The target is acyloxyacyl hydrolase from Ignavibacteriota, possibly a single domain of it.

Target sequence: MLTDSFAQQVQYGVRTGINDNHKKDLDLSVYEIYLHTVPPLYSTDNILDDLNISLEMALGVVHDKTKSSLLFSMGPTLRLINYENIVSVSTGLKPSLMTNHIFNDFDFGGTFNFKSHIALTISPNKQINLGYRFEHISNAGLYEKNPGVNFHYVEVVYVL

Starting binder sequence: DDDDDDERRRRRRERRREKLLELVLKVIKVFVEYHKRVQAYEDEYDDDDDDDDDDDDDKKEQQYEFLRFLFKYLKLIFEIIELKLEDAADQ

Co-folded model of the target and the binder:
């Protein structure tokens, strides 16, 4: 009556991604579970009315063949477009922490990095969103090395 | 006069919709541009032996590229937010 349960205002998702192939011998994969705390996917058909800012929290694992790291991130996501509740475009910029930044053929430079992303989401029904996410990870020069890396994800969100 | 105001409001809203799509495309282009520039530096850097891995010019270039990306990205995000706020106020 006063408010819906917290679970009705939260979306849960999983995503898996790989780095792009422009660097030779780099073979990183990421698996993440994540949630958005306040993303109403019921939004209007008007793409301008959708000023929807939510908090995303993600926990995952980044790994190559023999090394792995936990990866945690939390930060704002802005939905740029929501077209007829079918297609959405979103973007965000988040701090992240990892437990190990050194891999066999890549060094993130440090344990603290910024993630920036843009994502395209398709909603075939009101319960499931499927998405593609491009994400860039960089430490912005806080460490001696800042090679930067891009990940390409597929995402699935279950909307309660 | 009321009809004219309604029609002007509709035209402004239509122009804002077109502007929004243009800005979103620019956000995508900023990501692509940054990716291409970083990849060019990384490809060139990987050809070098580790003797040159502490080159201050290379670190400054990467910091500059990230800051350039960040400012372009944030500028576009603020333009989109302002556009959406203008649309809400025009109601």
């Amino acid at each position: 009556m006063l408010t819906d349960s917290f679970a009705q205002q939260v979306q849960y998702g999983v995503r898996t991604g790989i780095n792009d192939n422009h660097k030779k011998d780099l073979d990183l994969s990421v698996y993440e579970i994540y949630l958005h705390t306040v993303p109403p996917l019921y939004s209007t058909d008007n793409i301008l009315d959708d000023l929807n800012i939510s908090l995303e929290m993600a926990l995952g694992v980044v790994h190559d063949k023999t090394k792995s790291s936990l990866l945690f991130s939390m930060g704002p996501t802005l939905r740029l477009i929501n077209y007829e509740n079918i297609v959405s475009v979103s973007t965000g910029l988040k701090p992240s922490l990892m437990t190990n930044h050194i891999f066999n053929d890549f060094d993130f430079g440090g344990t603290f990095n910024f993630k920036s992303h843009i994502a395209l989401t398709i909603s075939p029904n009101k319960q499931i969103n499927l998405g593609y996410r491009f994400e860039h990870i960089s430490n912005a020069g806080l460490y001696e090395k800042n090679p930067g890396v891009n990940f390409h994800y597929v995402e699935v969100v279950y909307v309660l | 006069d009321d009809d004219d105001d309604d029609e002007r409001r509709r035209r402004r809203r239509e122009r804002r919709r077109e502007k929004l799509l243009e800005l979103v495309l620019k956000v995508i282009k900023v990501f692509v541009e940054y990716h291409k520039r970083v990849q060019a530096y990384e490809d060139e850097y990987d050809d070098d032996d580790d003797d040159d891995d502490d080159d201050d010019d290379d670190k400054k270039e990467q910091q500059y590229e990230f800051l350039r990306f960040l400012f372009k990205y944030l500028k576009l995000i603020f333009e989109i937010i302002e556009l959406k706020l203008e649309d809400a106020a025009d109601q």

All structures and outcomes described here are computed predictions, not measurements.

Step 1 puts glutamine in place of the binder's Tyr34, which rests against target His136 from the first helix. The modelled interaction gets stronger, and this variant replaces the starting design as the reference, the best design so far. Gln34 keeps the contact and adds a hydrogen bond to His136, suggesting that a flexible amide suits this histidine better than an aromatic ring does.

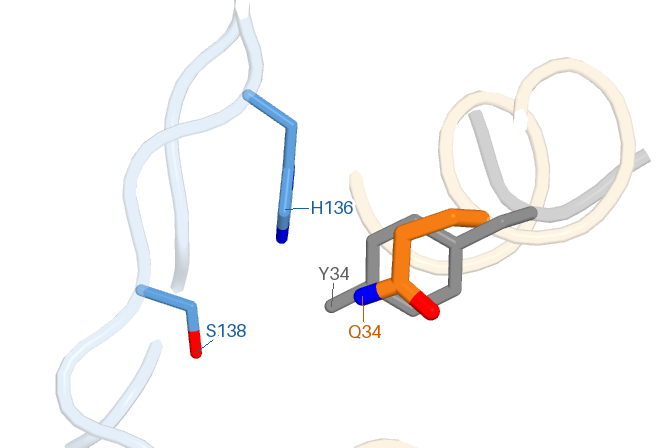
Glutamine (orange) in place of Tyr34 (gray), with target His136 and Ser138 (blue). In every panel, a dashed line is a polar contact in that particular model; some don't hold up in repeat predictions, and the text doesn't count them.

Step 2 puts leucine in place of Arg16, which grazes target Leu48, and asparagine in place of Gln91, a loop residue with no lasting target contact. The variant underperforms badly in silico, and the reference stays. The binder can no longer be placed reliably, which the sparse contacts of the old residues do not explain.

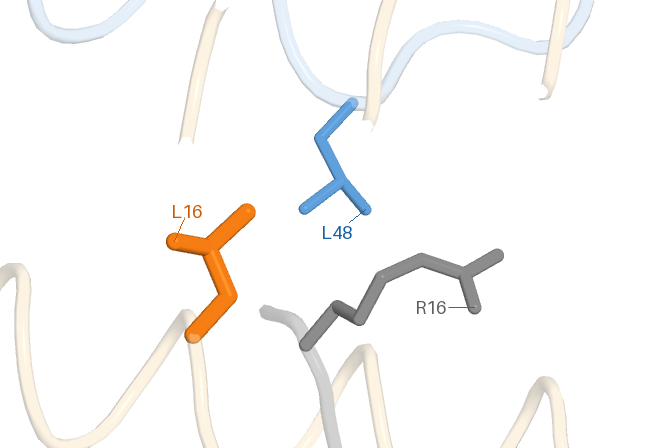
Leucine in place of Arg16 near target Leu48, overlaid on the earlier design's pose.

Step 3 tries tyrosine in place of Lys84, which reaches from the second helix to lie against target Leu51 and Leu80 and hydrogen-bond to the latter's backbone. Predicted affinity falls sharply, so lysine stays. Tyr84 retains only the Leu51 contact. A rigid ring probably cannot copy lysine's combination of a slender stem and a hydrogen-bonding tip.

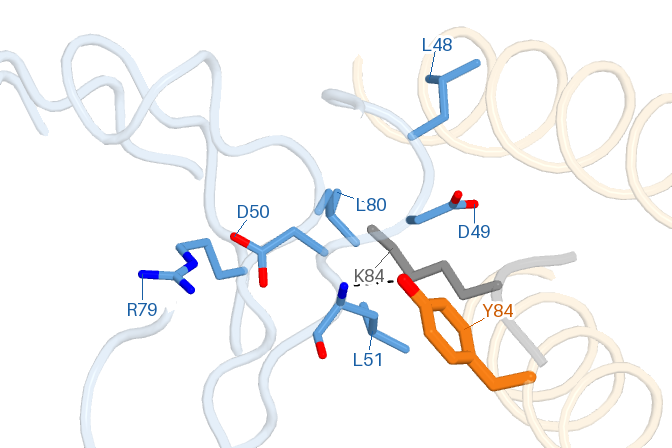
Tyrosine in place of Lys84, with target Asp50, Leu51, Arg79 and Leu80.

Step 4 puts histidine in place of Tyr73, a second-helix residue that leans on target Thr91 and hydrogen-bonds to it and to the backbone of Gly92. The variant is predicted to bind much worse and is dropped. His73 still bonds to Thr91 and touches target Leu93, but the Gly92 bond is gone, perhaps because the shorter side chain cannot span both partners.

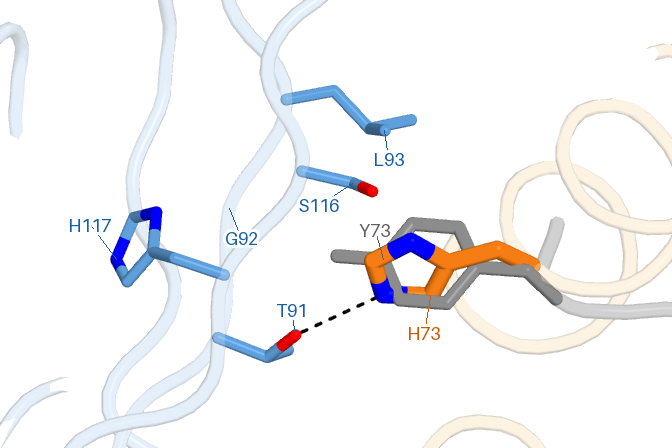
Histidine in place of Tyr73, with target Thr91, Gly92 and Leu93.

Step 5 tests valine in place of Lys84, the binder's link to target Leu51 and Leu80. This edit is predicted to impair binding severely and is not kept. No dependable binding arrangement emerges. Valine is short and its side chain cannot donate a hydrogen bond, so it probably leaves the target backbone without a partner.

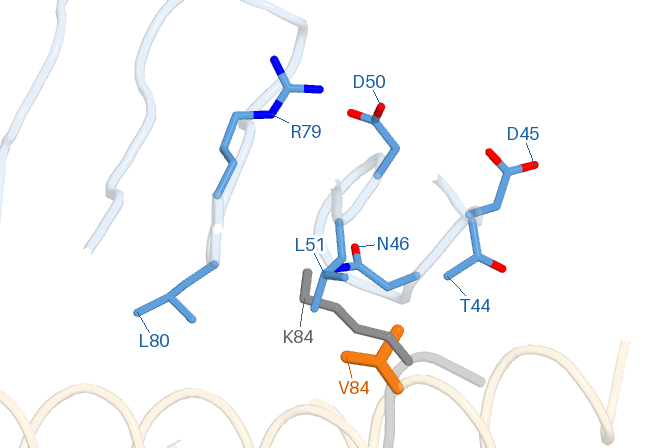
Valine in place of Lys84, with target Asp50, Leu51, Arg79 and Leu80.

Step 6 combines phenylalanine in place of Ile28, which touches target Ile118, with asparagine in place of Asp43, which hydrogen-bonds to target His22. The modelled interaction gets much weaker, and neither edit is retained. Phe28 reaches target Val89 as well as Ile118, while Asn43 loses hold of the target. Either the added bulk or the lost bond could be responsible.

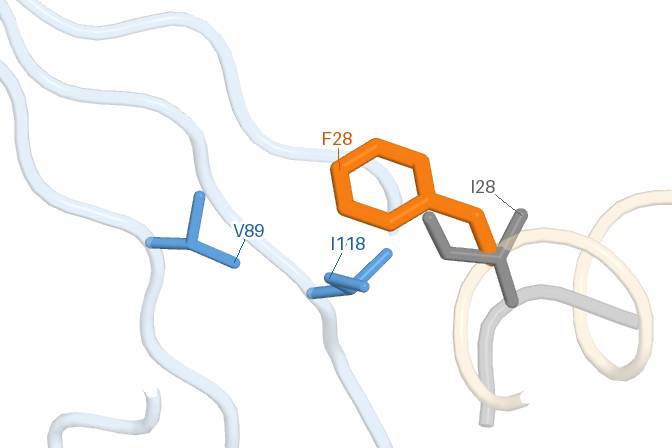
Phenylalanine in place of Ile28, with target Val89 and Ile118.

Step 7 puts tyrosine in place of Phe31, which sits against target Ser116, His117, Ile118 and Phe134, and glutamate in place of Leu74, which brushes target Leu93. Predicted affinity falls steeply, leaving the reference unchanged. Tyr31 keeps the ring's contacts and adds hydrogen bonds to target Thr91 and the His117 backbone, while Glu74 finds no regular partner. Burying a hydroxyl or bringing a charge near a greasy surface may cost more than the new bonds repay, but the two effects cannot be separated.

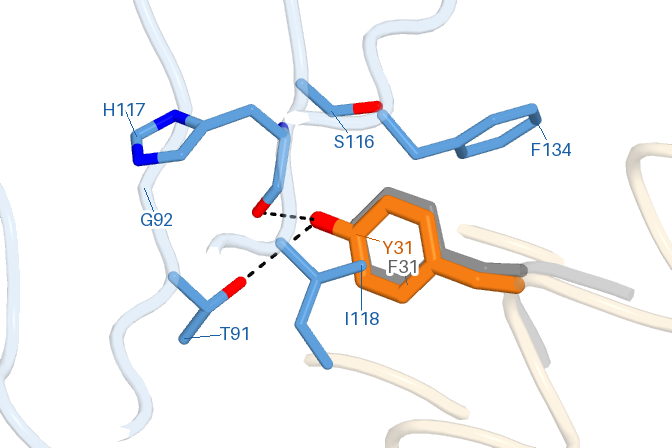
Tyrosine in place of Phe31, with target Thr91, Ser116, His117, Ile118 and Phe134.

Step 8 tries methionine in place of Arg16, at the fringe of target Leu48. The variant is predicted to bind far worse and is discarded. As in step 2, its placement is uncertain, this time after a single edit. Arginine's charge may matter to the binder's own helix or to longer-range attraction, since its direct contact explains little.

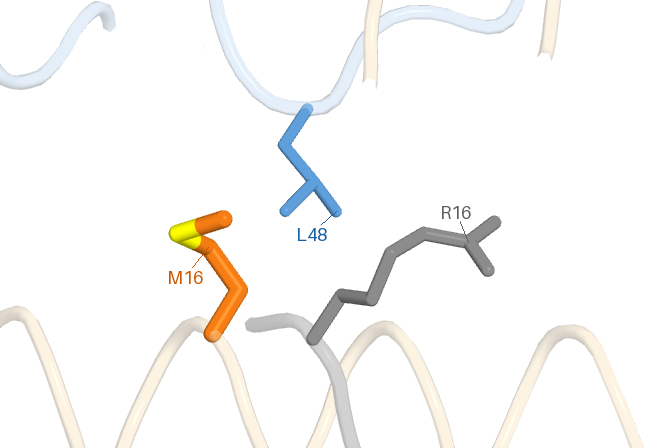
Methionine in place of Arg16 near target Leu48, overlaid on the earlier design's pose.

Step 9 puts threonine in place of Val24, which touches target Leu80 and Ile81, and glutamine in place of Val38, which touches target Gly148. The pair outperforms the reference in silico, and both edits are carried forward. Thr24 keeps valine's contacts and adds target Val89. Gln38 stays against Gly148 and hydrogen-bonds to the backbone of target Pro147 and Gly148. An amide plausibly suits this exposed loop backbone, though neither edit is tested alone.

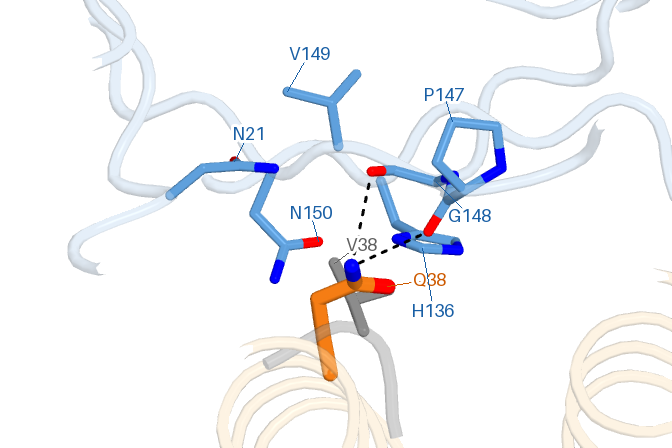
Glutamine in place of Val38, with target Pro147, Gly148, Val149 and Asn150.

Step 10 combines tyrosine in place of Asp55, a loop residue skimming target Glu144, with alanine in place of Tyr73, the partner of target Thr91 and Gly92. The modelled interaction gets far weaker, and both edits are set aside. The prediction settles on no trustworthy arrangement. Losing the ring and hydroxyl at position 73 is a likely cause, although Tyr55 may contribute.

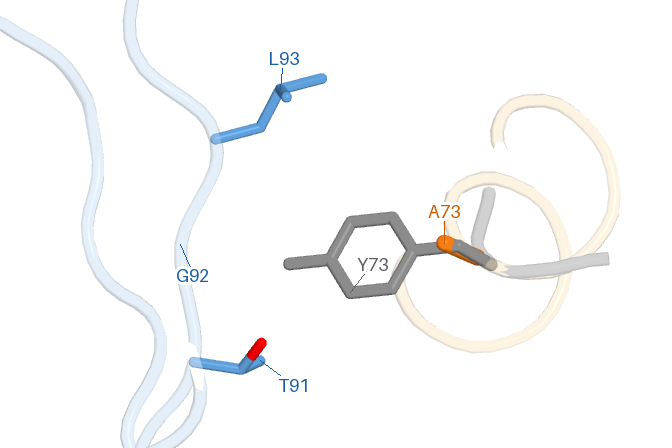
Alanine in place of Tyr73 near target Thr91, Gly92 and Leu93, overlaid on the earlier design's pose.

Step 11 puts aspartate in place of Glu42, a first-helix residue that touches and hydrogen-bonds to target Asn21. Predicted affinity rises, and the variant becomes the reference. Asp42 keeps the Asn21 bond, adds a bond to the backbone of target His22 and forms a salt bridge with target Lys23. The binder's Gln39 and Asp43 also gain bonds to His22, and its Arg17 pairs with target Asp49. With the charge unchanged, the shorter side chain seems to fit this loop more snugly.

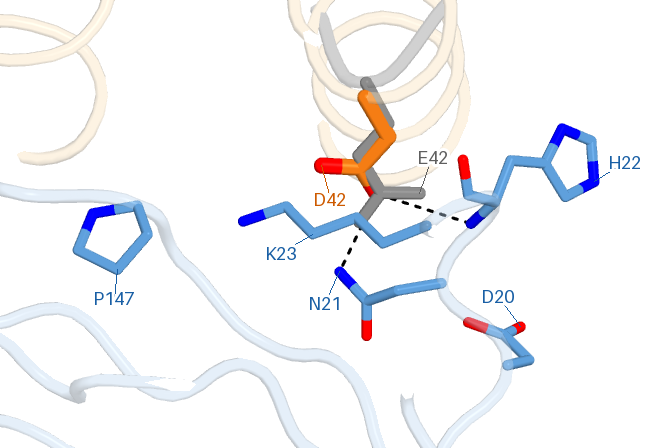
Aspartate in place of Glu42, with target Asn21, His22 and Lys23.

Step 12 tries arginine in place of Lys84, which now lies against target Asp50, Leu51 and Leu80 and bonds to the backbone of Asp50 and Leu80. The variant is predicted to bind worse, so lysine remains. Arg84 bonds to the backbone of target Leu51, Arg79 and Leu80, but leaves Asp50, and the salt bridges of the binder's Arg17 and Asp42 disappear. Positive charge alone appears insufficient, and the broader tip may shift the fit.

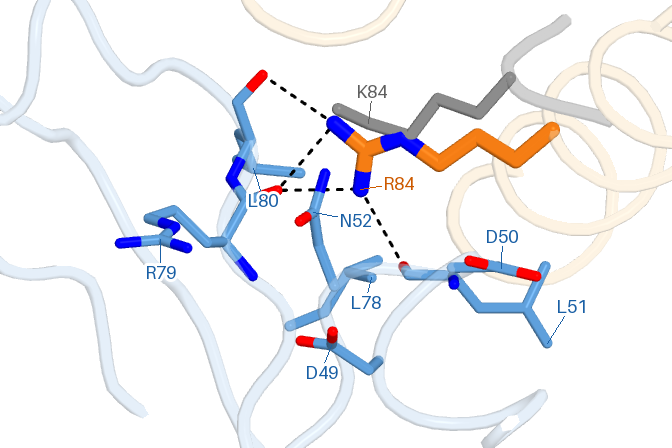
Arginine in place of Lys84, with target Asp50, Leu51, Asn52, Arg79 and Leu80.

Step 13 puts histidine in place of Tyr73 in the updated reference, where the tyrosine still bonds to target Thr91 and Gly92. The edit is predicted to impair binding, though less severely than in step 4, and is not adopted. His73 bonds to Thr91 and touches target Gly92, Leu93 and Ser116. The backbone bond to Gly92 is again missing, which supports the idea that tyrosine's reach matters.

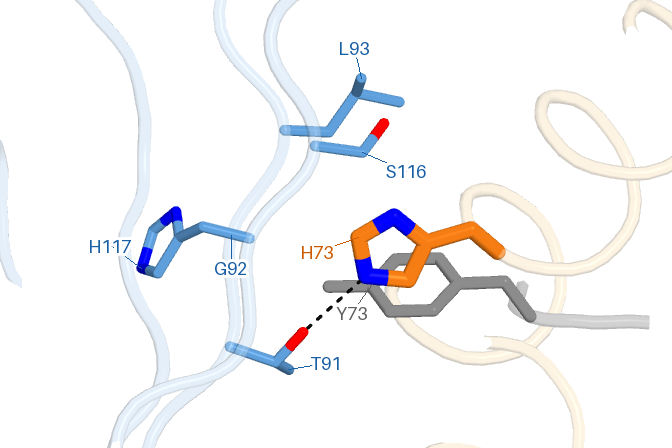
Histidine in place of Tyr73, with target Thr91, Gly92, Leu93 and Ser116.

Step 14 tests glycine in place of Lys84, which spans target Asp50, Leu51 and Leu80. Predicted affinity falls a long way, and the reference stands. Gly84 makes only glancing contact with target Tyr42 and Leu51. Removing the side chain forfeits its bonds to the target backbone, and glycine may also loosen the helix.

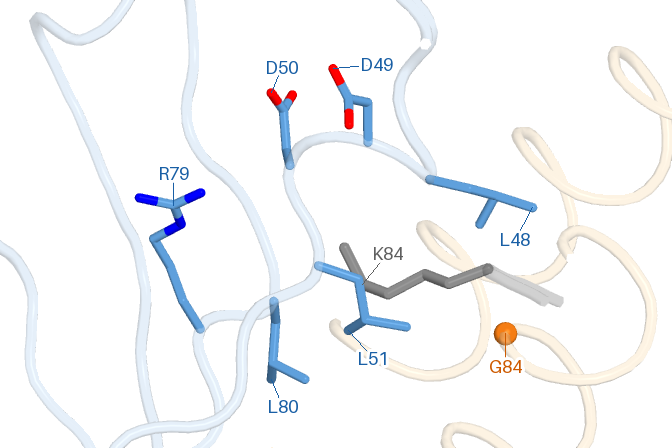
Glycine in place of Lys84, with target Asp50, Leu51 and Leu80.

Step 15 puts methionine in place of Ile77, which meets target Leu78 from the second helix. The variant underperforms in silico, so isoleucine is retained. Met77 touches target Thr91 instead of Leu78, and the salt bridges of the binder's Arg17 and Asp42 are lost. A compact, branched side chain may hold this spot more firmly than a flexible one.

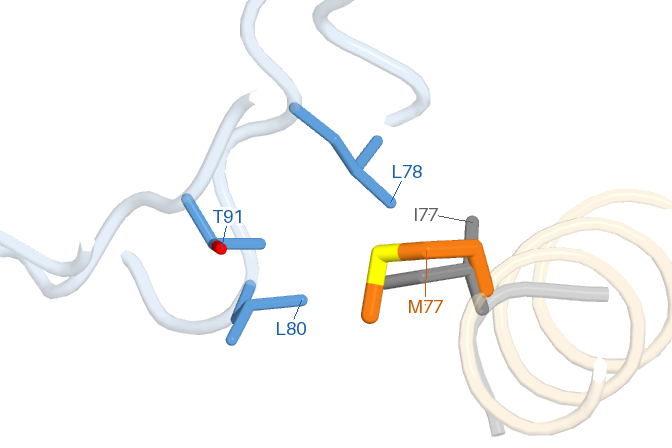
Methionine in place of Ile77, with target Leu78, Leu80 and Thr91.

Step 16 tries glycine in place of Phe31, whose ring covers the target strands at Ser116, His117, Ile118 and Phe134. The modelled interaction gets much weaker, and the edit is dropped. The binder has no well-defined position on the target, probably because a broad hydrophobic contact is gone and the helix is more flexible.

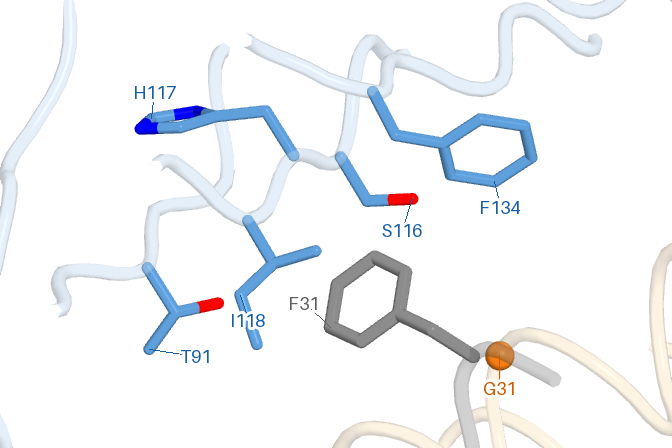
Glycine in place of Phe31, with target Ser116, His117, Ile118 and Phe134.

Step 17 puts serine in place of Tyr73, the residue bonded to target Thr91 and Gly92. The variant is predicted to bind far worse, and tyrosine stays. Ser73 makes no sustained contact, and the binder shifts on the target. A hydroxyl seems of little use here without the ring that carries it to the strand.

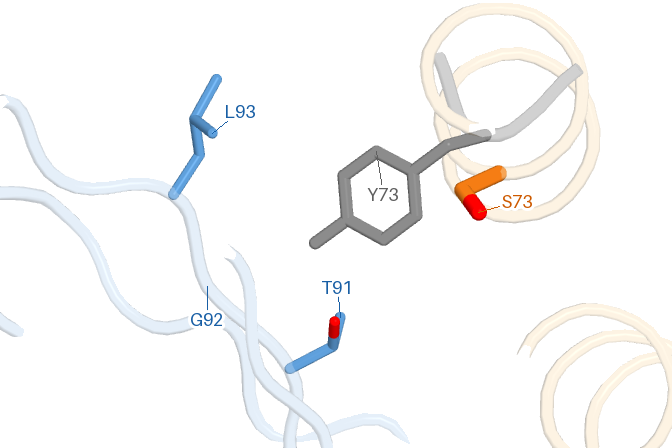
Serine in place of Tyr73, with target Thr91, Gly92 and Leu93.

Step 18 combines asparagine in place of Phe66, which contacts target Leu93, Phe114, Ser138 and Ala140, with methionine in place of Ile77, the neighbor of target Leu78. Predicted affinity falls, and neither edit is kept. Asn66 bonds to target His136 and the backbone of Asn146 and Pro147, but gives up Leu93, Phe114 and Ala140. Met77 touches target Leu78 and Leu93. Since methionine alone underperforms in step 15, the loss cannot be pinned on asparagine.

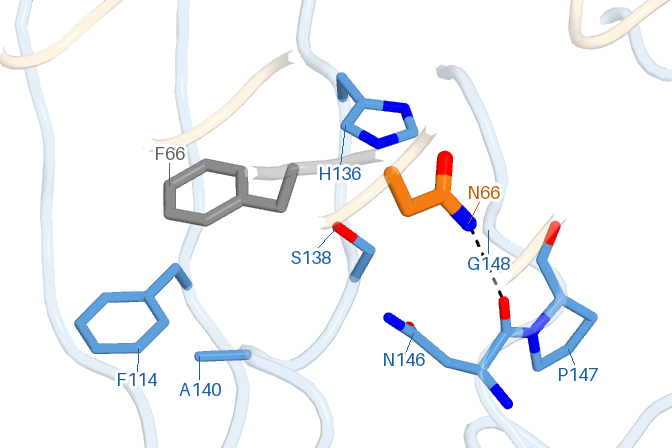
Asparagine in place of Phe66, with target Phe114, His136, Ser138, Ala140, Asn146 and Pro147.

The best design overall comes from step 11. It carries Thr24, Gln34, Gln38 and Asp42, has a confidently modelled interface, and is predicted to bind far better than the starting design.

Best binder sequence: DDDDDDERRRRRRERRREKLLELTLKVIKVFVEQHKRQQAYDDEYDDDDDDDDDDDDDKKEQQYEFLRFLFKYLKLIFEIIELKLEDAADQ

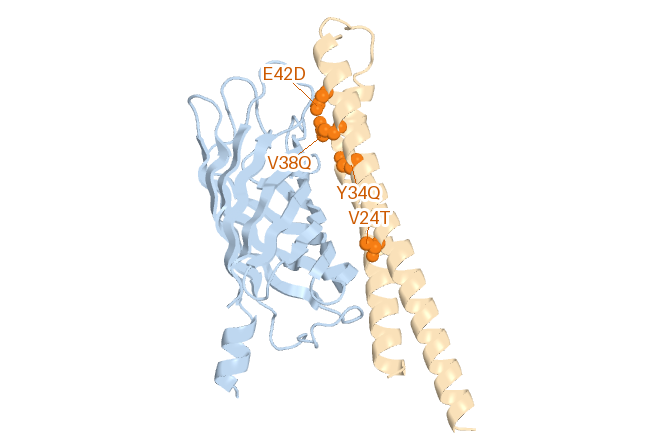
The whole complex, with the target pale blue, the binder pale orange and the side chains that differ from the start as orange spheres.

The predictions favor a binder that covers this target's strands with aromatic and branched side chains. Binder position 31 calls for phenylalanine over target Ile118 and Phe134, and position 73 for tyrosine, long enough to bond to both target Thr91 and Gly92. The binder's Ile28, Phe66 and Ile77 extend this hydrophobic surface, and its Thr24 is accommodated beside target Leu80 and Ile81. At position 84, lysine outperforms every alternative tried, apparently by lying along the target's leucines while bonding to its backbone.

Around that core, the predictions favor polar side chains of suitable length: glutamine at binder position 34 for target His136, aspartate at 42 for the target loop from Asn21 to Lys23 and, on the evidence of a paired edit, glutamine at 38 for the backbone of target Pro147 and Gly148. They disfavor shrinking the binder's Phe31 or Tyr73, replacing its Lys84, putting methionine at 77, or trading Arg16 for a hydrophobic residue. New hydrogen bonds alone are no guarantee of higher predicted affinity, since several variants gain them and still underperform.